Student: The target is a bacterial PD(D/E)XK endonuclease domain-containing protein, with this sequence: MRGHTMSVVFKRIRYVDLNAKQKENYNYQKASAVLADYGYVTLRLSDDWQGADFIAQHIDGRTFIRVQLKSRPAFAKKYIGKDLYIAFFDGASWYLYPHDRVLDQLLDTSQVAQTLSWAERGGYSWRSAPDVLRRLLESYKLSS

The starting design is an 81-residue minibinder: MSIFERFAEGNALEIAREVLEELRRSGFGSIAERLEEFIERSDVPEEVLREAGRELSQAVARGFSEDDLELILSNIEDALD

Modelled complex:
Amino acid sequence: MRGHTMSVVFKRIRYVDLNAKQKENYNYQKASAVLADYGYVTLRLSDDWQGADFIAQHIDGRTFIRVQLKSRPAFAKKYIGKDLYIAFFDGASWYLYPHDRVLDQLLDTSQVAQTLSWAERGGYSWRSAPDVLRRLLESYKLSS
Amino acid sequence: MSIFERFAEGNALEIAREVLEELRRSGFGSIAERLEEFIERSDVPEEVLREAGRELSQAVARGFSEDDLELILSNIEDALD
């Protein structure tokens, strides 16, 4: 032990220095950690699974949710009808929202359905949620 | 010719500037300022600029609210990130 002691690296990293795969792994670990406070354990899924990145199983033994992990709030036509939750971190808090339910609220209170982004490209995402969306997402904020 | 029709044919930057003028005339000055800043970025592909022009022009012509224009513009701006 003397003369051959090796130290473990404990330097903090900066998120911006991570590559795409490292960012995906980092975000998954953080999301899983916050969900643990809500009684969930998580299982990662393969890239071929229909829109979900992981499954969260509640300790009640009966509640399962399918989660798509995103870097920002998003809605897509391809997610409709799949019973997906979207998880993202806004820089301060994690959010977990039911895709279809919040999309219905957005479509009911906006002209998004009539826009080219939705009609032609089938999706919306925002780095920083506009006020309209932020109000819809407020109740889906996770505390940790 | 509508601005929408010109975006199908023409110079994306010139038509985006016409959309800026339309936004200002329609009372959407804050949206116009953000679109102007977006246009001035050196990294905006012409395709993205055409999509922005098409979508904002159509939204103004259809009488969309400022909140809807904000949703549209914010989504377009984030496509580059």

How does it sit on the target?

Tutor: All structures and outcomes here are computed predictions, with no experimental measurement behind them. The binder mainly uses its fourth and fifth helices. The fourth lies against the target's Gln114, Leu116, Ser117 and Arg121. The fifth runs from the target's Ser110 and Gln111 across a strand containing Tyr124 and Ser125, reaching Trp126, Arg127 and Pro130. Each variant is compared with the working design, the best one so far.

Student: What does Phe64→His do to the binder?

Tutor: It is far inferior by the score. Phe64, in the loop between those helices, rests against the target's Gln111 and Gln114. With histidine, the binder has no reliable placement. A more polar ring may be poorly suited to this spot.

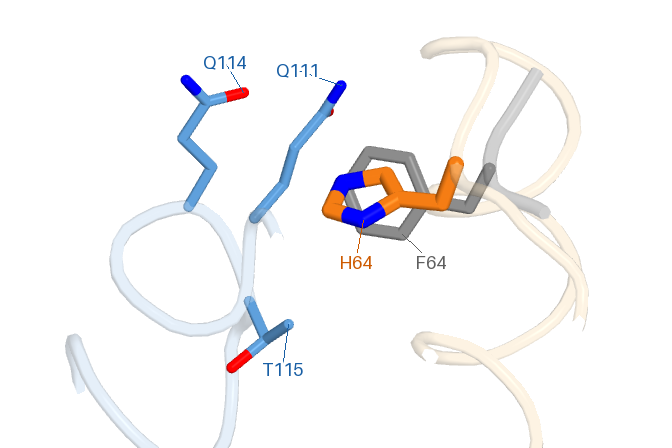
Phe64→His beside the target's Gln111, Gln114 and Thr115, with the old side chain gray, the new one orange and target residues blue. Throughout, dashed lines are the polar contacts of just the one model drawn; only those that persist from model to model count as bonds in the text.

Student: And Glu55→Leu, in the fourth helix?

Tutor: That is computed to be strongly unfavorable. Glu55 hydrogen-bonds to the backbone of the target's Leu116 and Ser117 and to the serine's side chain, and forms a salt bridge with Arg121. Leucine's side chain can do none of this, which probably explains why the docking becomes uncertain.

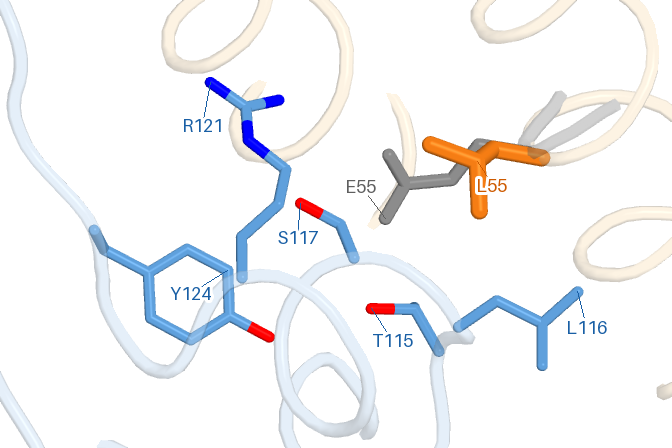
Glu55→Leu with the target's Leu116, Ser117 and Arg121.

Student: How about Asn75→Glu, in the fifth helix?

Tutor: By the score it is much inferior. Asn75 lies against the target's Tyr124 and Trp126 while hydrogen-bonding to Ser117 and the Ser125 backbone. An amide both donates and accepts hydrogen bonds, whereas the longer, charged glutamate only accepts them. That mismatch may be why no dependable complex emerges.

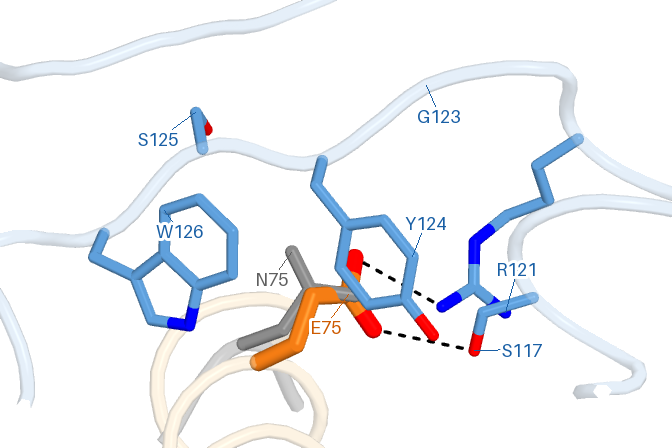
Asn75→Glu among the target's Ser117, Tyr124, Ser125 and Trp126.

Student: What happens with Leu71→Phe?

Tutor: It is computed to be highly unfavorable. Leu71, also in the fifth helix, nestles against the target's Trp126 and Pro130, and its backbone hydrogen-bonds to Trp126. Phenylalanine is hydrophobic too, yet the binder's position becomes doubtful. The rigid, larger ring plausibly fits this patch badly.

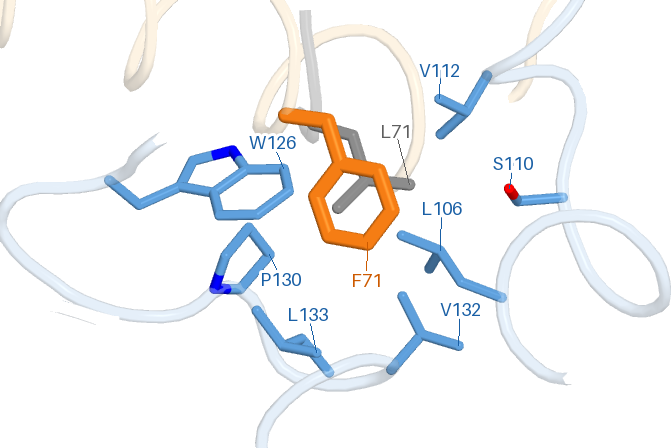
Leu71→Phe near the target's Leu106, Trp126, Pro130 and Val132.

Student: What about Phe64→Asn?

Tutor: This variant is far inferior by the score. Phenylalanine's contacts with the target's Gln111 and Gln114 give way to an uncertain arrangement. Asparagine and histidine differ in shape but are both polar, which suggests polarity is the difficulty.

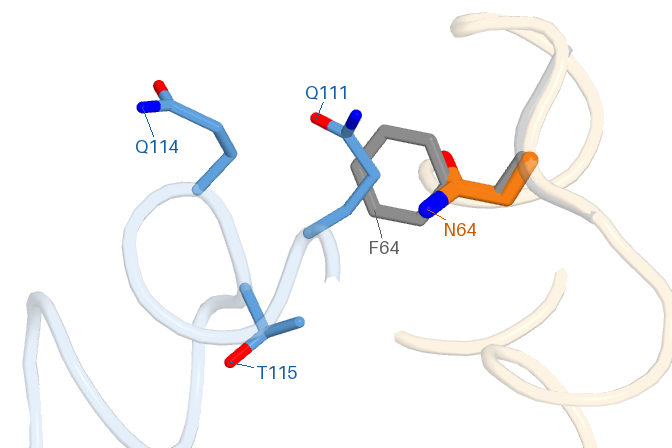
Phe64→Asn, with the variant laid onto the earlier design's pose, beside the target's Gln111, Gln114 and Thr115.

Student: And Asp68→Phe/Ser74→Ile together?

Tutor: The pair is computed to be very unfavorable. In the fifth helix, Asp68 touches the target's Ser110 and Gln111 and hydrogen-bonds to the Gln111 backbone, while Ser74 only grazes Trp126 and Pro130. The variant cannot be placed with confidence. Losing the aspartate's bond could matter, as could added bulk, but neither mutation can be blamed alone.

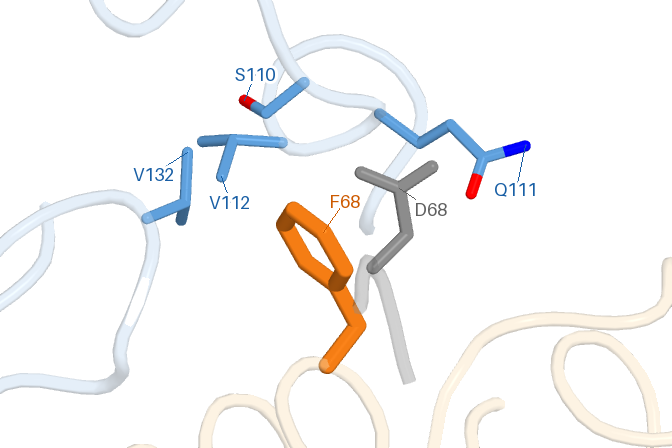
Asp68→Phe beside the target's Ser110, Gln111 and Val112.

Student: How does Asp78→Ser/Asp81→Gln fare?

Tutor: It is superior by the score and becomes the working design. Ser78, late in the fifth helix, keeps the aspartate's contacts: packing against the target's Trp126 and Arg127, a hydrogen bond to the Arg127 backbone, and one from its own backbone to Arg72. At the binder's tip, Gln81 gives up the salt bridge to Arg127 and merely brushes both arginines. Phe64 also loses touch with the target's Gln114. These contacts don't explain the gain, and this variant doesn't separate the mutations.

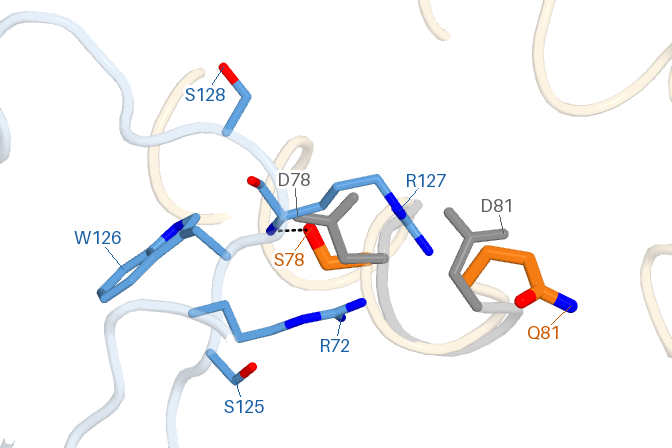
Asp78→Ser/Asp81→Gln with the target's Arg72, Trp126 and Arg127.

Student: From there, what does Asp68→Ile do?

Tutor: It is computed to be unfavorable. The hydrogen bond to the target's Gln111 backbone disappears, and isoleucine hardly reaches Gln111, Val112 or Thr115. The binder's Phe64 and Leu71 pick up contacts, while its Asp67 leaves the target's Val132. The added packing apparently cannot replace a polar group matched to the target's backbone.

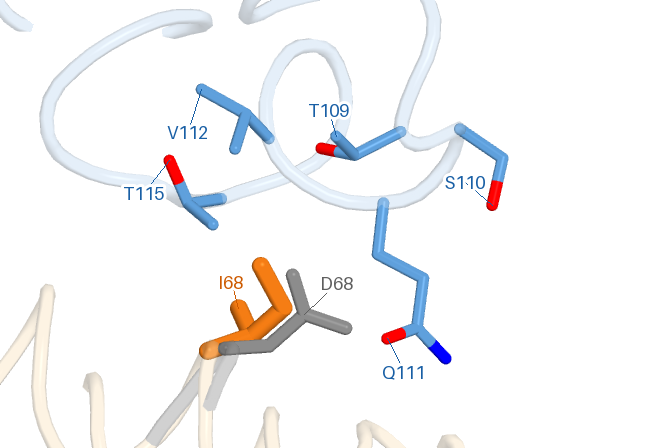
Asp68→Ile near the target's Ser110, Gln111, Val112 and Thr115.

Student: And Glu51→Ser?

Tutor: The score makes it inferior. Glu51, in the fourth helix, forms a salt bridge with the target's Arg121, which the short, neutral serine scarcely touches. The binder's Gln81 gains packing on the target's Arg127, but the lost charge pair seems to matter more.

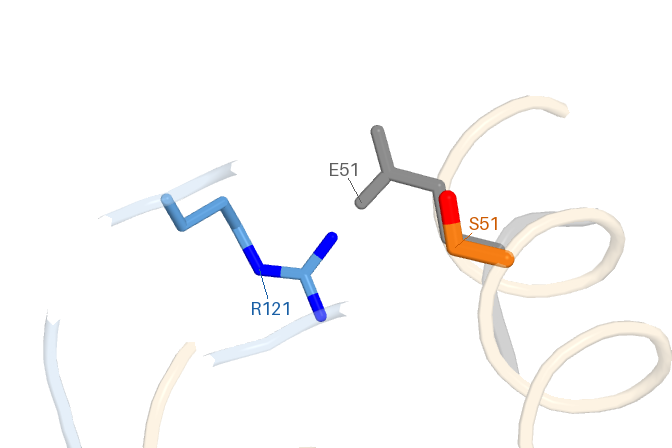
Glu51→Ser opposite the target's Arg121.

Student: What comes of Glu55→Asp/Asp67→Phe?

Tutor: Together they are computed to be strongly unfavorable, leaving no trustworthy docking. Aspartate keeps the charge of Glu55 but is one carbon shorter, so it may fall short of the target's Leu116 and Ser117. Phenylalanine puts a large ring where Asp67, in the fifth helix, meets the target's Val132. Either could be responsible.

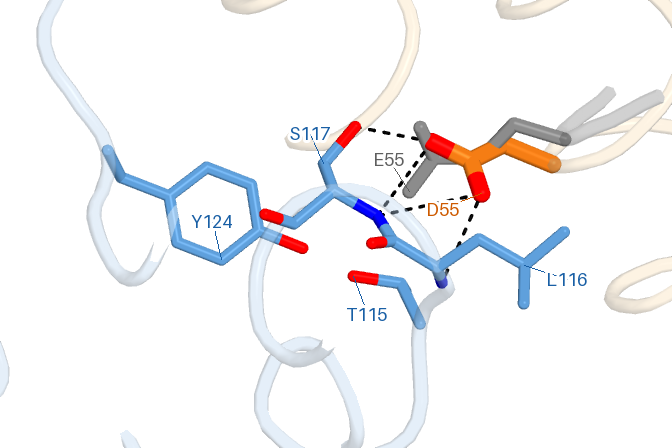
Glu55→Asp with the target's Thr115, Leu116 and Ser117.

Student: How about Phe64→Asp?

Tutor: It is much inferior by the score. In this working design Phe64 packs only against the target's Gln111, yet aspartate leaves the whole binding arrangement in doubt. That fits a dislike of polar groups here, perhaps through an effect on the binder's own loop.

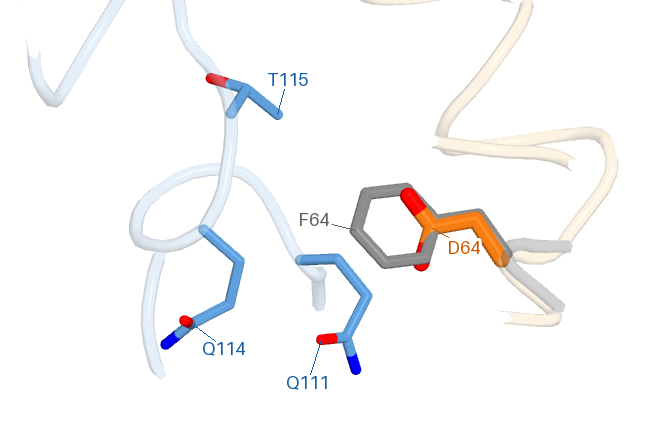
Phe64→Asp, with the variant laid onto the earlier design's pose, near the target's Gln111, Gln114 and Thr115.

Student: And Glu55→Leu/Asn75→His?

Tutor: The combination is computed to be highly unfavorable. It replaces two side chains that hydrogen-bond to the target's Ser117 and nearby backbone, and no convincing complex remains. Leucine alone is already very damaging in the starting design, so this says little about histidine.

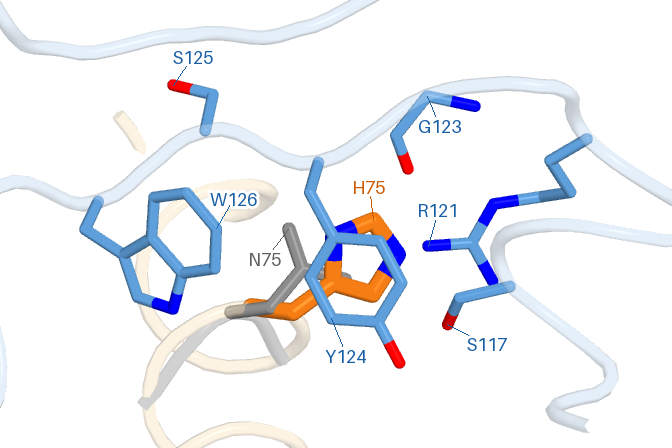
Asn75→His, with the variant laid onto the earlier design's pose, among the target's Ser117, Tyr124, Ser125 and Trp126.

Student: What does Ser78→Asp/Gln81→Ser give?

Tutor: A variant that is inferior by the score. Asp78 adds a salt bridge to the target's Arg72 and a hydrogen bond to Ser125, though its backbone bond to Arg72 goes. Ser81 hydrogen-bonds to Arg72, which glutamine only skimmed. The contacts look richer, so they don't account for the result.

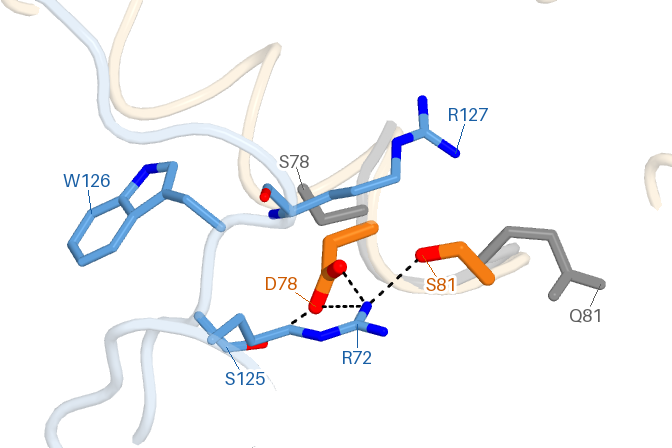
Ser78→Asp/Gln81→Ser with the target's Arg72, Ser125, Trp126 and Arg127.

Student: And the binder's Ile72→Val?

Tutor: It is about level by the score, so the working design keeps isoleucine. Ile72, in the fifth helix, rests on the target's Thr115. The smaller valine makes only glancing contact with Thr115 and Tyr124, while the binder's Phe64 now packs on Thr115, possibly compensating.

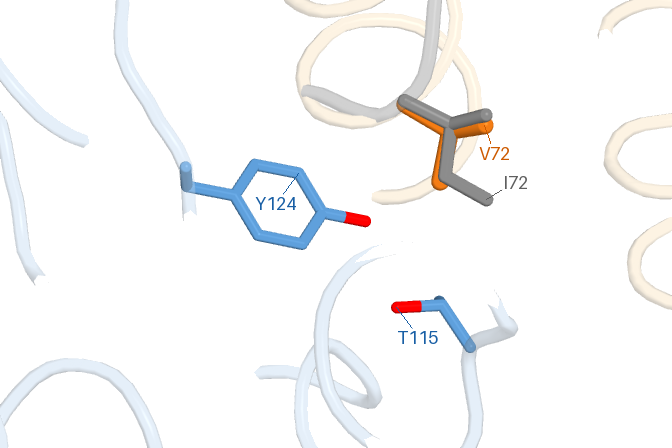
The binder's Ile72→Val beside the target's Thr115 and Tyr124.

Student: What happens with Gln81→Asp?

Tutor: It is computed to be favorable and is carried forward. Where glutamine barely meets the target's arginines, aspartate packs against Arg127 and restores the salt bridge, the likely source of the gain. The working design now differs from the start only by Asp78→Ser, so that mutation is beneficial by itself. Perhaps a small, neutral hydroxyl sits more easily beside the target's Trp126.

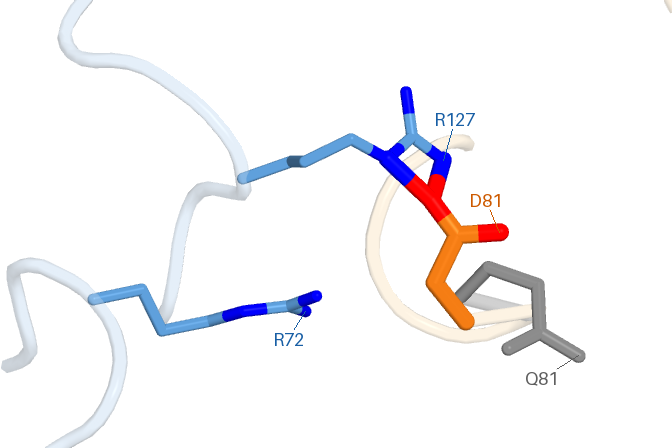
Gln81→Asp with the target's Arg72 and Arg127.

Student: How does Arg62→Ile fare?

Tutor: By the score it is far inferior. Arg62 reaches from the fourth helix to hydrogen-bond with the target's Gln114 backbone. Isoleucine holds no lasting contact with the target, although the binder's Phe64 gains one with Thr115. The position seems to need a long hydrogen-bond donor.

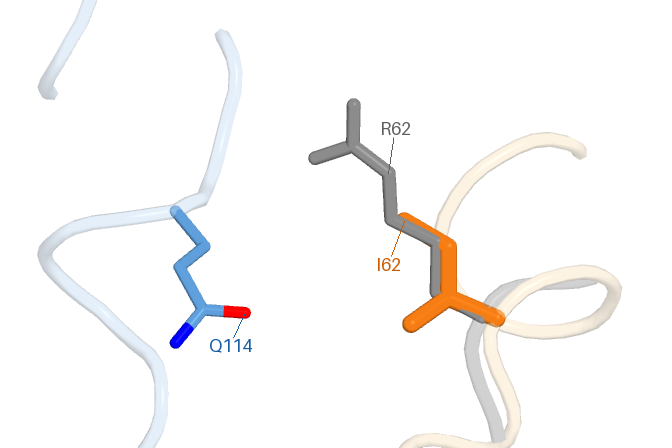
Arg62→Ile near the target's Gln114.

Student: And Phe64→Ala?

Tutor: It is superior by the score and joins the working design. Alanine hardly touches the target's Gln111, where phenylalanine packed, but its neighbors gain contacts. The binder's Ala59 backbone now hydrogen-bonds to Gln111, and Arg62 both bonds to it and packs against it. Removing the ring may make room for them. Since histidine, asparagine and aspartate all fare badly in earlier designs, being small and nonpolar seems to be what helps.

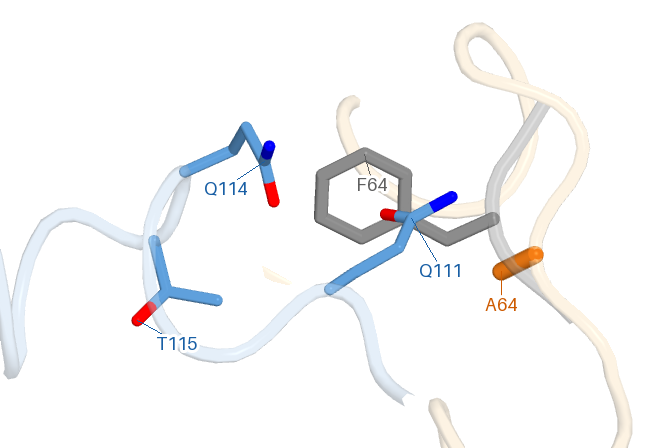
Phe64→Ala beside the target's Gln111, Gln114 and Thr115.

Student: What about Glu55→Val?

Tutor: That is computed to be unfavorable. Valine packs on the target's Gln114 and Thr115 but loses glutamate's hydrogen bonds to Leu116 and Ser117. The binder's Glu51 takes up a bond to the Leu116 backbone, yet Ala59 and Arg62 lose theirs to Gln111, and Asn75 leaves the target's Tyr124. The binder's Asp67 also comes near the target's like-charged Asp131. Glu55 appears to hold the wider interface in register.

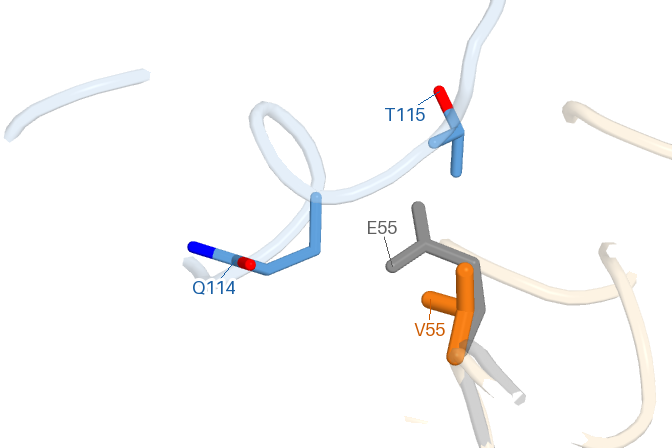
Glu55→Val, with the old binder laid onto the new pose, near the target's Gln114 and Thr115.

Student: Which design is best overall?

Tutor: The one carrying Phe64→Ala/Asp78→Ser. It is far superior to the start by the score, and its predicted interface is confident. Its sequence is: MSIFERFAEGNALEIAREVLEELRRSGFGSIAERLEEFIERSDVPEEVLREAGRELSQAVARGASEDDLELILSNIESALD

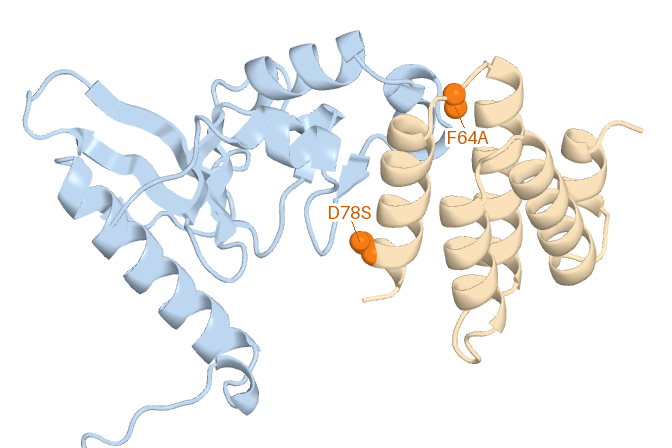
The whole final complex, with the target pale blue, the binder pale orange and the side chains that differ from the start as orange spheres.

Student: So what does this target want from a binder?

Tutor: The predictions favor polar side chains that meet its backbone precisely: the binder's Glu55 at Leu116 and Ser117, Asn75 at Ser125, and Asp68 at Gln111, along with Arg62 reaching Gln111 and Gln114. They favor leucine at binder position 71, against the target's hydrophobic Leu106, Trp126, Pro130 and Val132, while position 72 accepts isoleucine or valine. The acidic Glu51 and Asp81 pair with the target's Arg121 and Arg127, and small residues do best at two binder positions, alanine at 64 and serine at 78.

They disfavor hydrophobic replacements at binder positions 55, 62 and 68, phenylalanine at 71, glutamate at 75, polar side chains at 64, and removing the charge at 51 or 81.